Editing an antibody Fv against Streptomyces YlmC

An arginine on a strand of the target lies ringed by antibody side chains, with a valine and two aromatic rings against it and a glutamate pairing with its charge. The target is the Streptomyces sporulation protein YlmC, of the PRC-barrel domain family.

Target sequence, possibly a single domain: METTPVGTIAVGTLVIDTAGRRIGRFEDSLGGRCFLRPLGGGREWTVDPDHVRQATEAEILAAKVAAANARSTGAVR

Starting Fv: VH: QVQLVQSGAEVRKPGASVTVSCKTSGYTFTDYFTVWVRQAPGQGLEWMGVIDPDDGFTYFAQKFKGRVTLTRDTSTSTVFMELSSLRSDDTAIYYCARESPYRLGGTPILLIDFWGQGTLVTVSS VL: DIVMTQSPLSLPVTPGEAASISCRSSQSVLRSKGINFLDWYLQKPGQSPQLLIYLASNRYTGVPHRFSGSGSGTEFTLKISRVEAEDVGVYYCMQNYSPTTFGQGTKVEIK

This is the structural model for those sequences.
């Protein structure tokens, strides 16, 4: 099975932190660590590159639906 | 006035574990990474790993995976490094250091800018 | 891992003379926008390391102008234009383009 190496992931790509089971936006990597940002903005977090993969279309859609639902309840920051 | 103050020297036998503490002051503890670097007698610097005190994220050099544990206590601004299954070649001075994140434009930069005083760990039979 | 190789490993110098230390990386540490992820440290006798030069050529706060760094990609140089007694110690290059690694060190001493 082939996976996309982290070093080829474009800045801004939606990715999954597989250890934290969390979607984020890839900001960059440095020092062997990946820097991710929440989709709604806010504080970056760091992830081991072995625990990062591109998000699937289904995962992206689910995240967009969750964001839309949060906005309709006034919970979006 | 940034300071990283480490616990005192330790002596252990092979097979034991050791914990070195690193108490920080003069900066917001959770805004900076803390790295660990060791130096065997008469030898160079060897990077061991890093902790993000904000969420507890850790990342280790391959050589140390499985033997090093990094934890923190945000209420005391202190990082703890535990090295297990000690061998005689783990005899070294162990340093904690602050790793400061910056952005140069959109590019992340990481600088190790302040160091603790070092802790001698001696492993002997 | 990126291997960092320094030369010379030992550098006796006469006070007031120049010193030059080389650092070679096994892979390029240059990223887009022209940034080289290569830093230099000095460890004076009995002390913790201290940052001298960051990103190949930038002097850290308080570092005397007699220290300068240059180079790009895989080859880097630290120069001390006029060595003073307080400059003795071991100089290390370091990269953090990938998981962090240090060179072996160059011991500078007054002869």
């Amino acid at each position: 099975m082939e996976t996309t190496p982290v070093g080829t992931i474009a800045v801004g790509t939606l990715v999954i932190d597989t250890a934290g089971r969390r979607i984020g936006r890839f900001e960059d990597s440095l020092g062997g660590r990946c820097f991710l940002r929440p989709l709604g903005g806010g504080r970056e977090w760091t992830v081991d590159p072995d625990h990062v993969r591109q998000a699937t279309e289904a995962e992206i859609l689910a995240a967009k639906v969750a964001a839309a639902n949060a906005r309709s309840t006034g919970a979006v920051r | 006035q940034v300071q990283l103050v480490q616990s005192g020297a330790e002596v252990r036998k092979p097979g034991a574990s050791v914990t070195v503490s690193c108490k920080t002051s003069g900066y917001t503890f959770t805004d900076y990474f803390t790295v660990w670097v060791r130096q065997a007698p008469g030898q160079g610097l060897e990077w061991m790993g890093v902790i993000d005190p904000d969420d507890g994220f850790t990342y280790f050099a391959q050589k140390f995976k499985g033997r090093v544990t990094l934890t923190r206590d945000t209420s005391t601004s202190t990082v703890f490094m535990e090295l297990s299954s000690l061998r005689s070649d783990d005899t070294a001075i162990y340093y904690c250091a602050r790793e400061s994140p910056y952005r140069l434009g959109g590019t992340p930069i990481l600088l190790i800018d302040f160091w603790g005083q070092g802790t001698l760990v001696t492993v002997s039979s | 891992d990126i291997v960092m190789t320094q030369s010379p490993l030992s550098l006796p110098v006469t006070p007031g003379e120049a010193a030059s230390i080389s650092c070679r990386s096994s892979q390029s540490v240059l990223r887009s926008k022209g940034i080289n992820f290569l830093d230099w440290y000095l460890q004076k006798p009995g002390q913790s390391p201290q940052l001298l030069i960051y990103l190949a050529s930038n002097r850290y706060t308080g570092v005397p102008h007699r220290f300068s760094g240059s180079g790009s990609g895989t080859e880097f140089t630290l120069k001390i234009s006029r060595v003073e007694a307080e400059d003795v110690g071991v100089y290390y290059c370091m990269q953090n383009y990938s998981p962090t690694t240090f060179g072996q060190g160059t011991k500078v001493e007054i002869k």

All structures and effects on binding here are computational predictions, and none has been measured. Numbering runs sequentially along each chain rather than following an antibody scheme. Antibody residues are marked VH or VL, and unmarked residues belong to the target.

The ringed arginine is R33. Nearby, L30 and F35 offer nonpolar surface to CDR-H3, G31 and G32 form a turn against CDR-L3, and R43 pairs with VH D31 and VH D54. Each design edits the incumbent, the best sequence so far, beginning with the starting Fv.

The first design combines VH F57M and VH L110W. The phenylalanine lies against R33, T46, V47 and D48, and the leucine against L30 and F35. Predicted binding is reduced. Methionine only grazes its patch, tryptophan adds contact with R33, and VH F33 loses F35 and T46. New contacts elsewhere apparently cannot replace the lost aromatic packing.

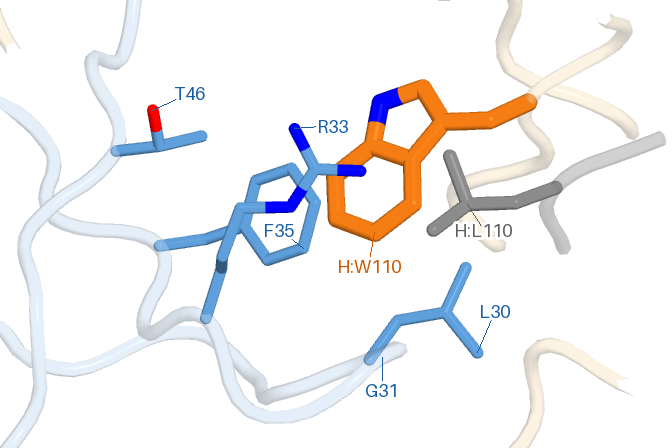
VH L110W near L30, R33 and F35, with the old side chain gray, the new one orange and target residues blue. Each close-up shows one of several predicted models, with close polar atoms joined by dashes; some don't hold up in repeat predictions, and the text doesn't count them.

Next come VH E99D and VL S98T. The glutamate forms the salt bridge to R33, while the serine just brushes G31 and G32. This design is expected to be a much weaker binder, and it has no reliable modelled pose. Aspartate may be too short to reach R33, though the threonine could also be responsible.

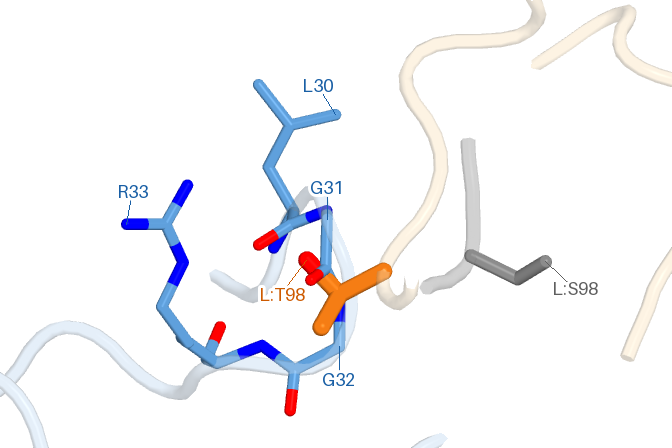
VL S98T beside G31 and G32, with the variant laid onto the incumbent's pose.

VH V50Y puts a large ring in place of the small CDR-H2 valine touching R33. The edit is predicted to be severely damaging. The Fv can no longer be placed with confidence, plausibly because the crowded space around R33 cannot hold a tyrosine.

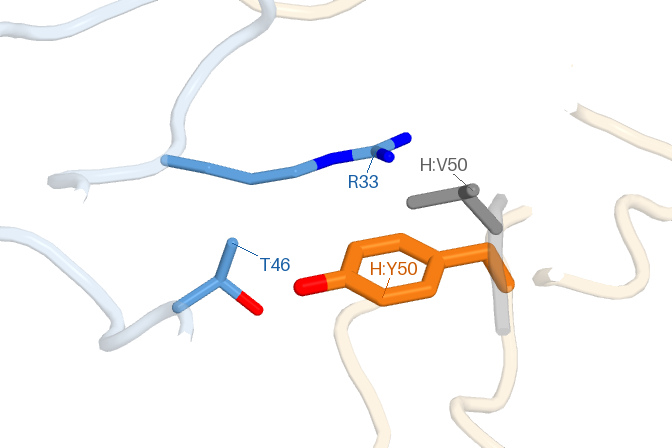
VH V50Y with R33 and T46.

VL F37M replaces a CDR-L1 ring that rests on L30. Predicted binding is essentially unchanged, and the incumbent stays. Methionine still meets L30, as VL R31 now does too, suggesting that a flexible nonpolar chain can stand in for this ring.

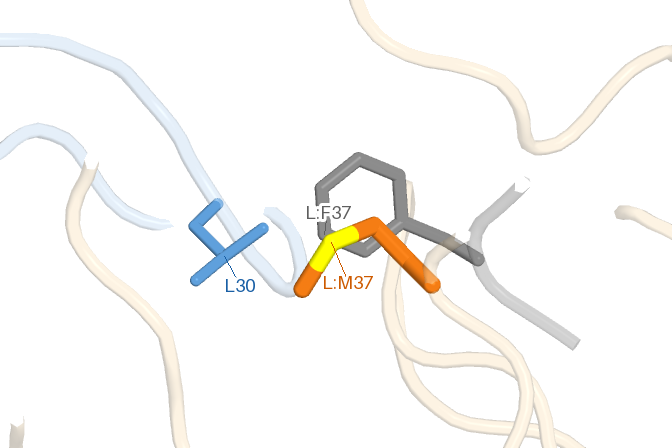
VL F37M next to L30.

In CDR-H3, VH R103E is paired with VH P108S. The arginine bridges to E44 while lying near the positive R37, and the proline touches D28 and L30. Predicted binding is sharply reduced, with no dependable pose. Repulsion from E44 and lost nonpolar packing are both possible causes.

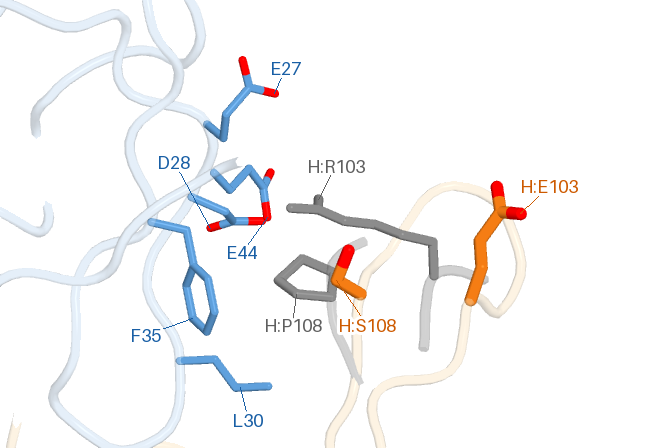
VH R103E and VH P108S near D28, L30 and E44, with the variant laid onto the incumbent's pose.

Two aromatic positions change together in VH F33W and VH F57T. The first phenylalanine sits on F35 and T46, and the second spans R33, T46, V47 and D48. A far weaker binder is expected, and its placement on the target is uncertain. Tryptophan may crowd its site, or threonine may leave too much of the other patch bare.

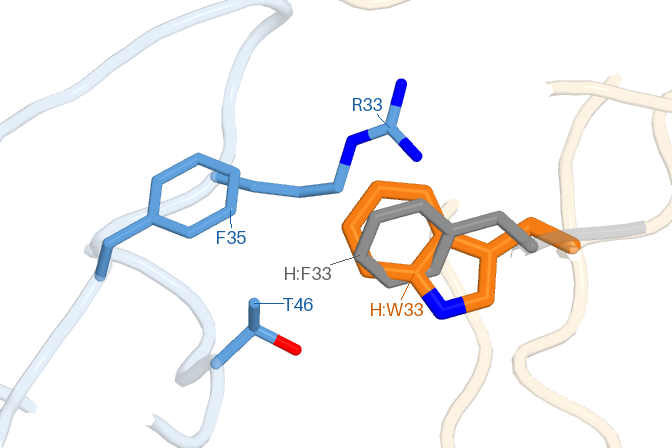
VH F33W with R33, F35 and T46.

VL R31Y changes a CDR-L1 arginine that forms a salt bridge with D28 and a hydrogen bond to the S29 backbone. Predicted binding is improved, and this design becomes the incumbent. Tyrosine hydrogen bonds to D28 and lies against both D28 and L30. Meanwhile VH R103 picks up a salt bridge to D28, VH P108 reaches F35, and VL Y97 makes a backbone hydrogen bond with G31. A ring with a polar tip probably suits this spot because an acid and a leucine sit side by side.

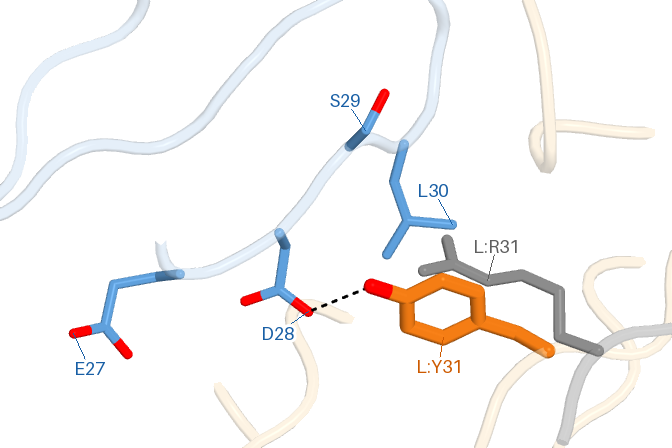
VL R31Y with D28, S29 and L30.

VH L110I moves the branch point of the side chain that touches L30 and F35. The edit is predicted to be damaging. Isoleucine keeps only L30, and VH P108 loses D28 and F35, although VH Y102 now meets F35. Leucine's shape seems better at spanning the two nonpolar residues.

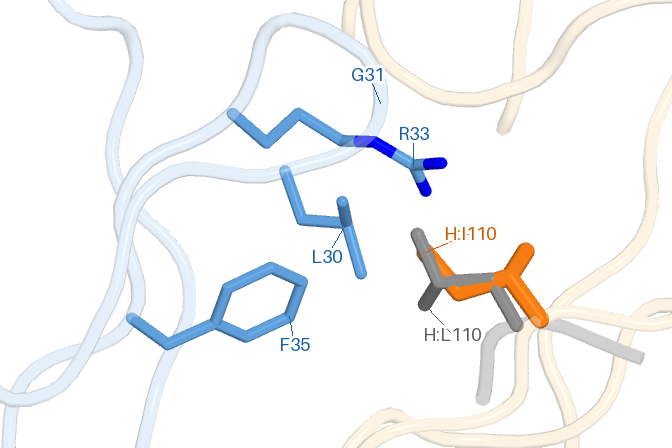
VH L110I near L30 and F35.

The next design, VL Y31V, tries a small nonpolar residue where tyrosine bonds to D28 and covers L30. Predicted binding is greatly reduced, and no trustworthy pose emerges. Valine's side chain cannot hydrogen bond, so it presumably gives up the polar link to D28 that both arginine and tyrosine provide.

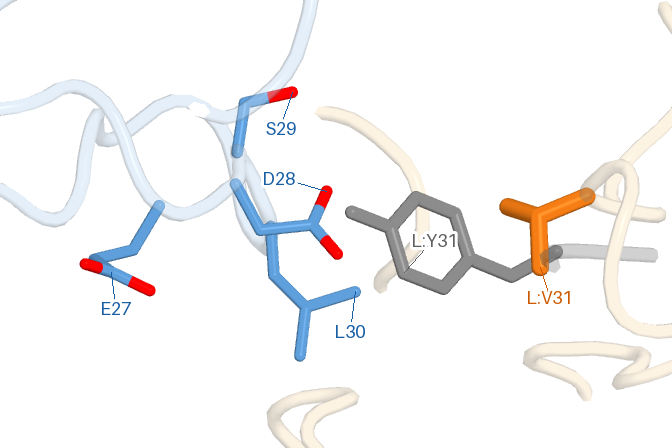
VL Y31V with D28, S29 and L30.

VH R103A is combined with VL Y31R. The VH arginine bridges to both D28 and E44, while the VL tyrosine engages D28 and L30. The pair is predicted to be highly damaging, leaving the complex without a reliable geometry. Since VL Y31R alone would simply restore the starting Fv, which does have a defined pose, the result suggests that VH R103 matters in its own right.

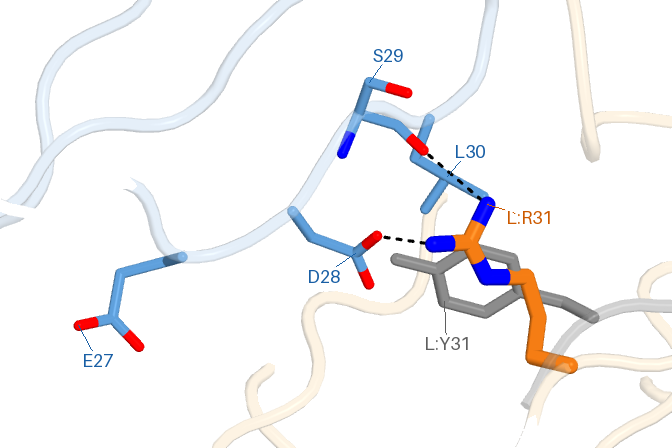
VL Y31R near E27, D28, S29 and L30.

VL F37W enlarges the ring that rests on L30. This design is expected to be a much weaker binder. Tryptophan still touches L30, but the salt bridge from VH R103 to D28, the contact of VH P108 with F35 and the bond from VL Y97 to G31 all disappear. With methionine tolerated here earlier, the likely problem is bulk that displaces the neighbours.

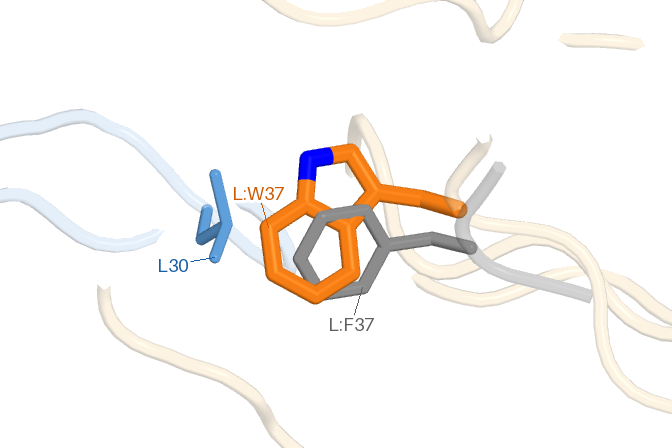
VL F37W next to L30.

In CDR-L3, VL N96Q lengthens a residue whose backbone hydrogen bonds to that of G31. Predicted binding is reduced. The bond survives and only the contact between VH P108 and F35 is lost, so the contacts offer little explanation.

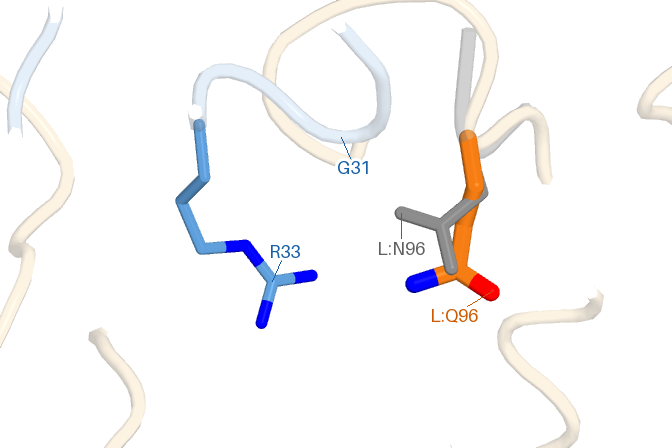
VL N96Q with G31 and R33.

VH L110F brings a ring to the position where leucine meets L30 and F35. The predicted effect is a large reduction in binding. Phenylalanine keeps both partners and adds G31 and R33, but VH F33 loses F35, as it does in the design with tryptophan here. An aromatic side chain appears to make its extra contacts at a neighbour's expense.

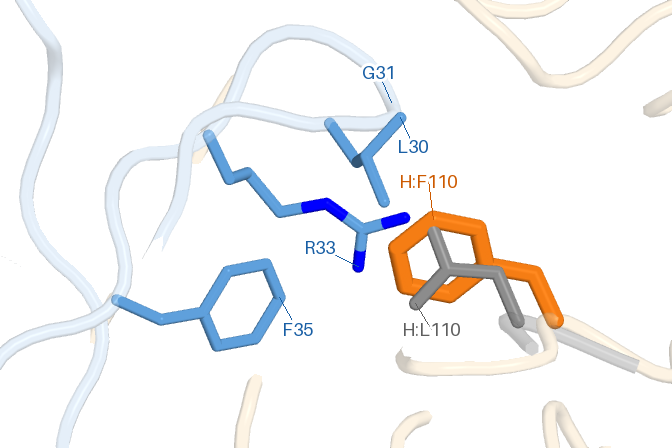
VH L110F among L30, G31, R33 and F35.

VL Y97F and VL P99E both face the glycine turn, where the tyrosine's backbone bonds to G31 and the proline lies against G32. A weaker binder is expected. Phenylalanine preserves the backbone bond, while glutamate only skims the two glycines. Losing the proline's fit is a plausible cause, though neither edit is tested alone.

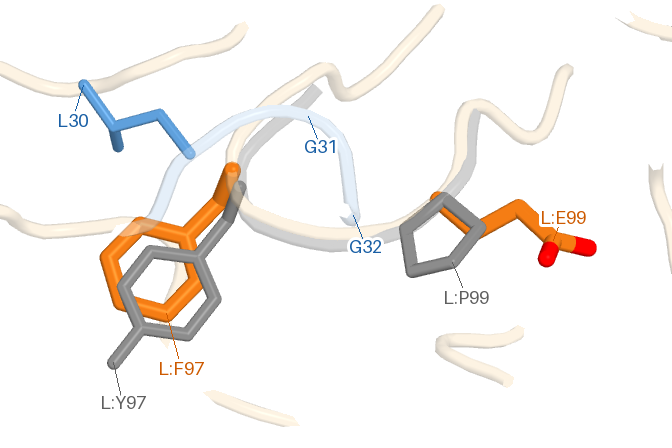
VL Y97F and VL P99E beside L30, G31 and G32.

Back in CDR-H3, VH P101R accompanies VH P108L. The first proline has no consistent contact with the target, and the second touches D28, L30 and F35. The pair is predicted to be advantageous, and both edits join VL R31Y in the new incumbent. Arginine hydrogen bonds to the E44 backbone despite lying near the positive R43, leucine keeps the proline's partners, and VL Y31 gains a hydrogen bond to the S29 backbone. The benefit could come from the new bonds, fuller nonpolar packing or a less constrained loop, and cannot be assigned to either edit.

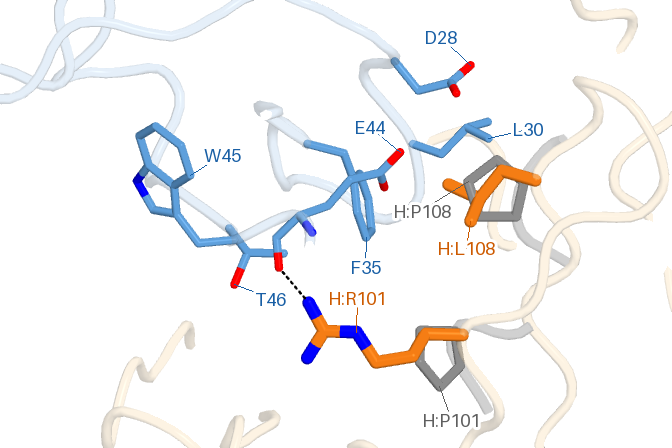
VH P101R and VH P108L with D28, L30, F35 and E44.

VH E99H is then paired with VL Y31R. The glutamate bridges to R33, and the tyrosine contacts D28, S29 and L30. Predicted binding is steeply reduced, and the pose is too uncertain to read. Histidine cannot supply a negative charge for R33 and arginine lacks the tyrosine's ring, so both edits may contribute.

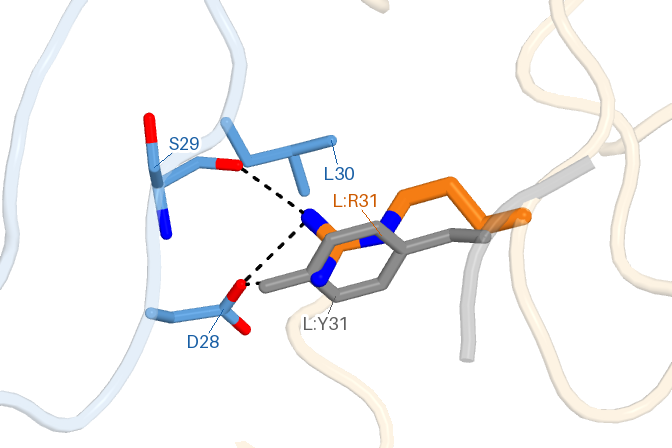
VL Y31R with D28, S29 and L30.

The best design overall carries VL R31Y, VH P101R and VH P108L. It is expected to be a much stronger binder than the starting Fv, and its interface is modelled with moderate confidence.

Final Fv: VH: QVQLVQSGAEVRKPGASVTVSCKTSGYTFTDYFTVWVRQAPGQGLEWMGVIDPDDGFTYFAQKFKGRVTLTRDTSTSTVFMELSSLRSDDTAIYYCARESRYRLGGTLILLIDFWGQGTLVTVSS VL: DIVMTQSPLSLPVTPGEAASISCRSSQSVLYSKGINFLDWYLQKPGQSPQLLIYLASNRYTGVPHRFSGSGSGTEFTLKISRVEAEDVGVYYCMQNYSPTTFGQGTKVEIK

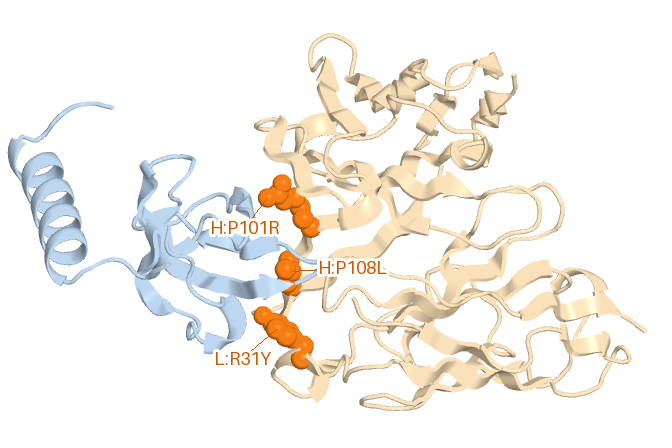
The whole final complex, with the target pale blue, the Fv pale orange and the side chains of VL Y31, VH R101 and VH L108 as orange spheres.

Against this target, the predictions favor closely fitted nonpolar cover over L30 and F35. That means leucine at VH 110, phenylalanine at VH 33, and phenylalanine or methionine at VL 37. At the edge of this patch they favor tyrosine at VL 31, which can both lie on L30 and hydrogen bond to D28. Leucine at VH 108 and arginine at VH 101 are favored as a pair.

Around R33, the preferred designs keep glutamate at VH 99, a small valine at VH 50, and rings at VH 57 and VH 59. They also retain VH R103 between D28 and E44, the untested aspartates facing R43, and a CDR-L3 that meets the glycine turn through its backbone and VL P99. Several of these preferences rest only on paired edits. The predictions argue against bulky rings at VH 50 or VH 110, tryptophan at VL 37, a small nonpolar residue at VL 31, and removing the charges at VH 99 or VH 103.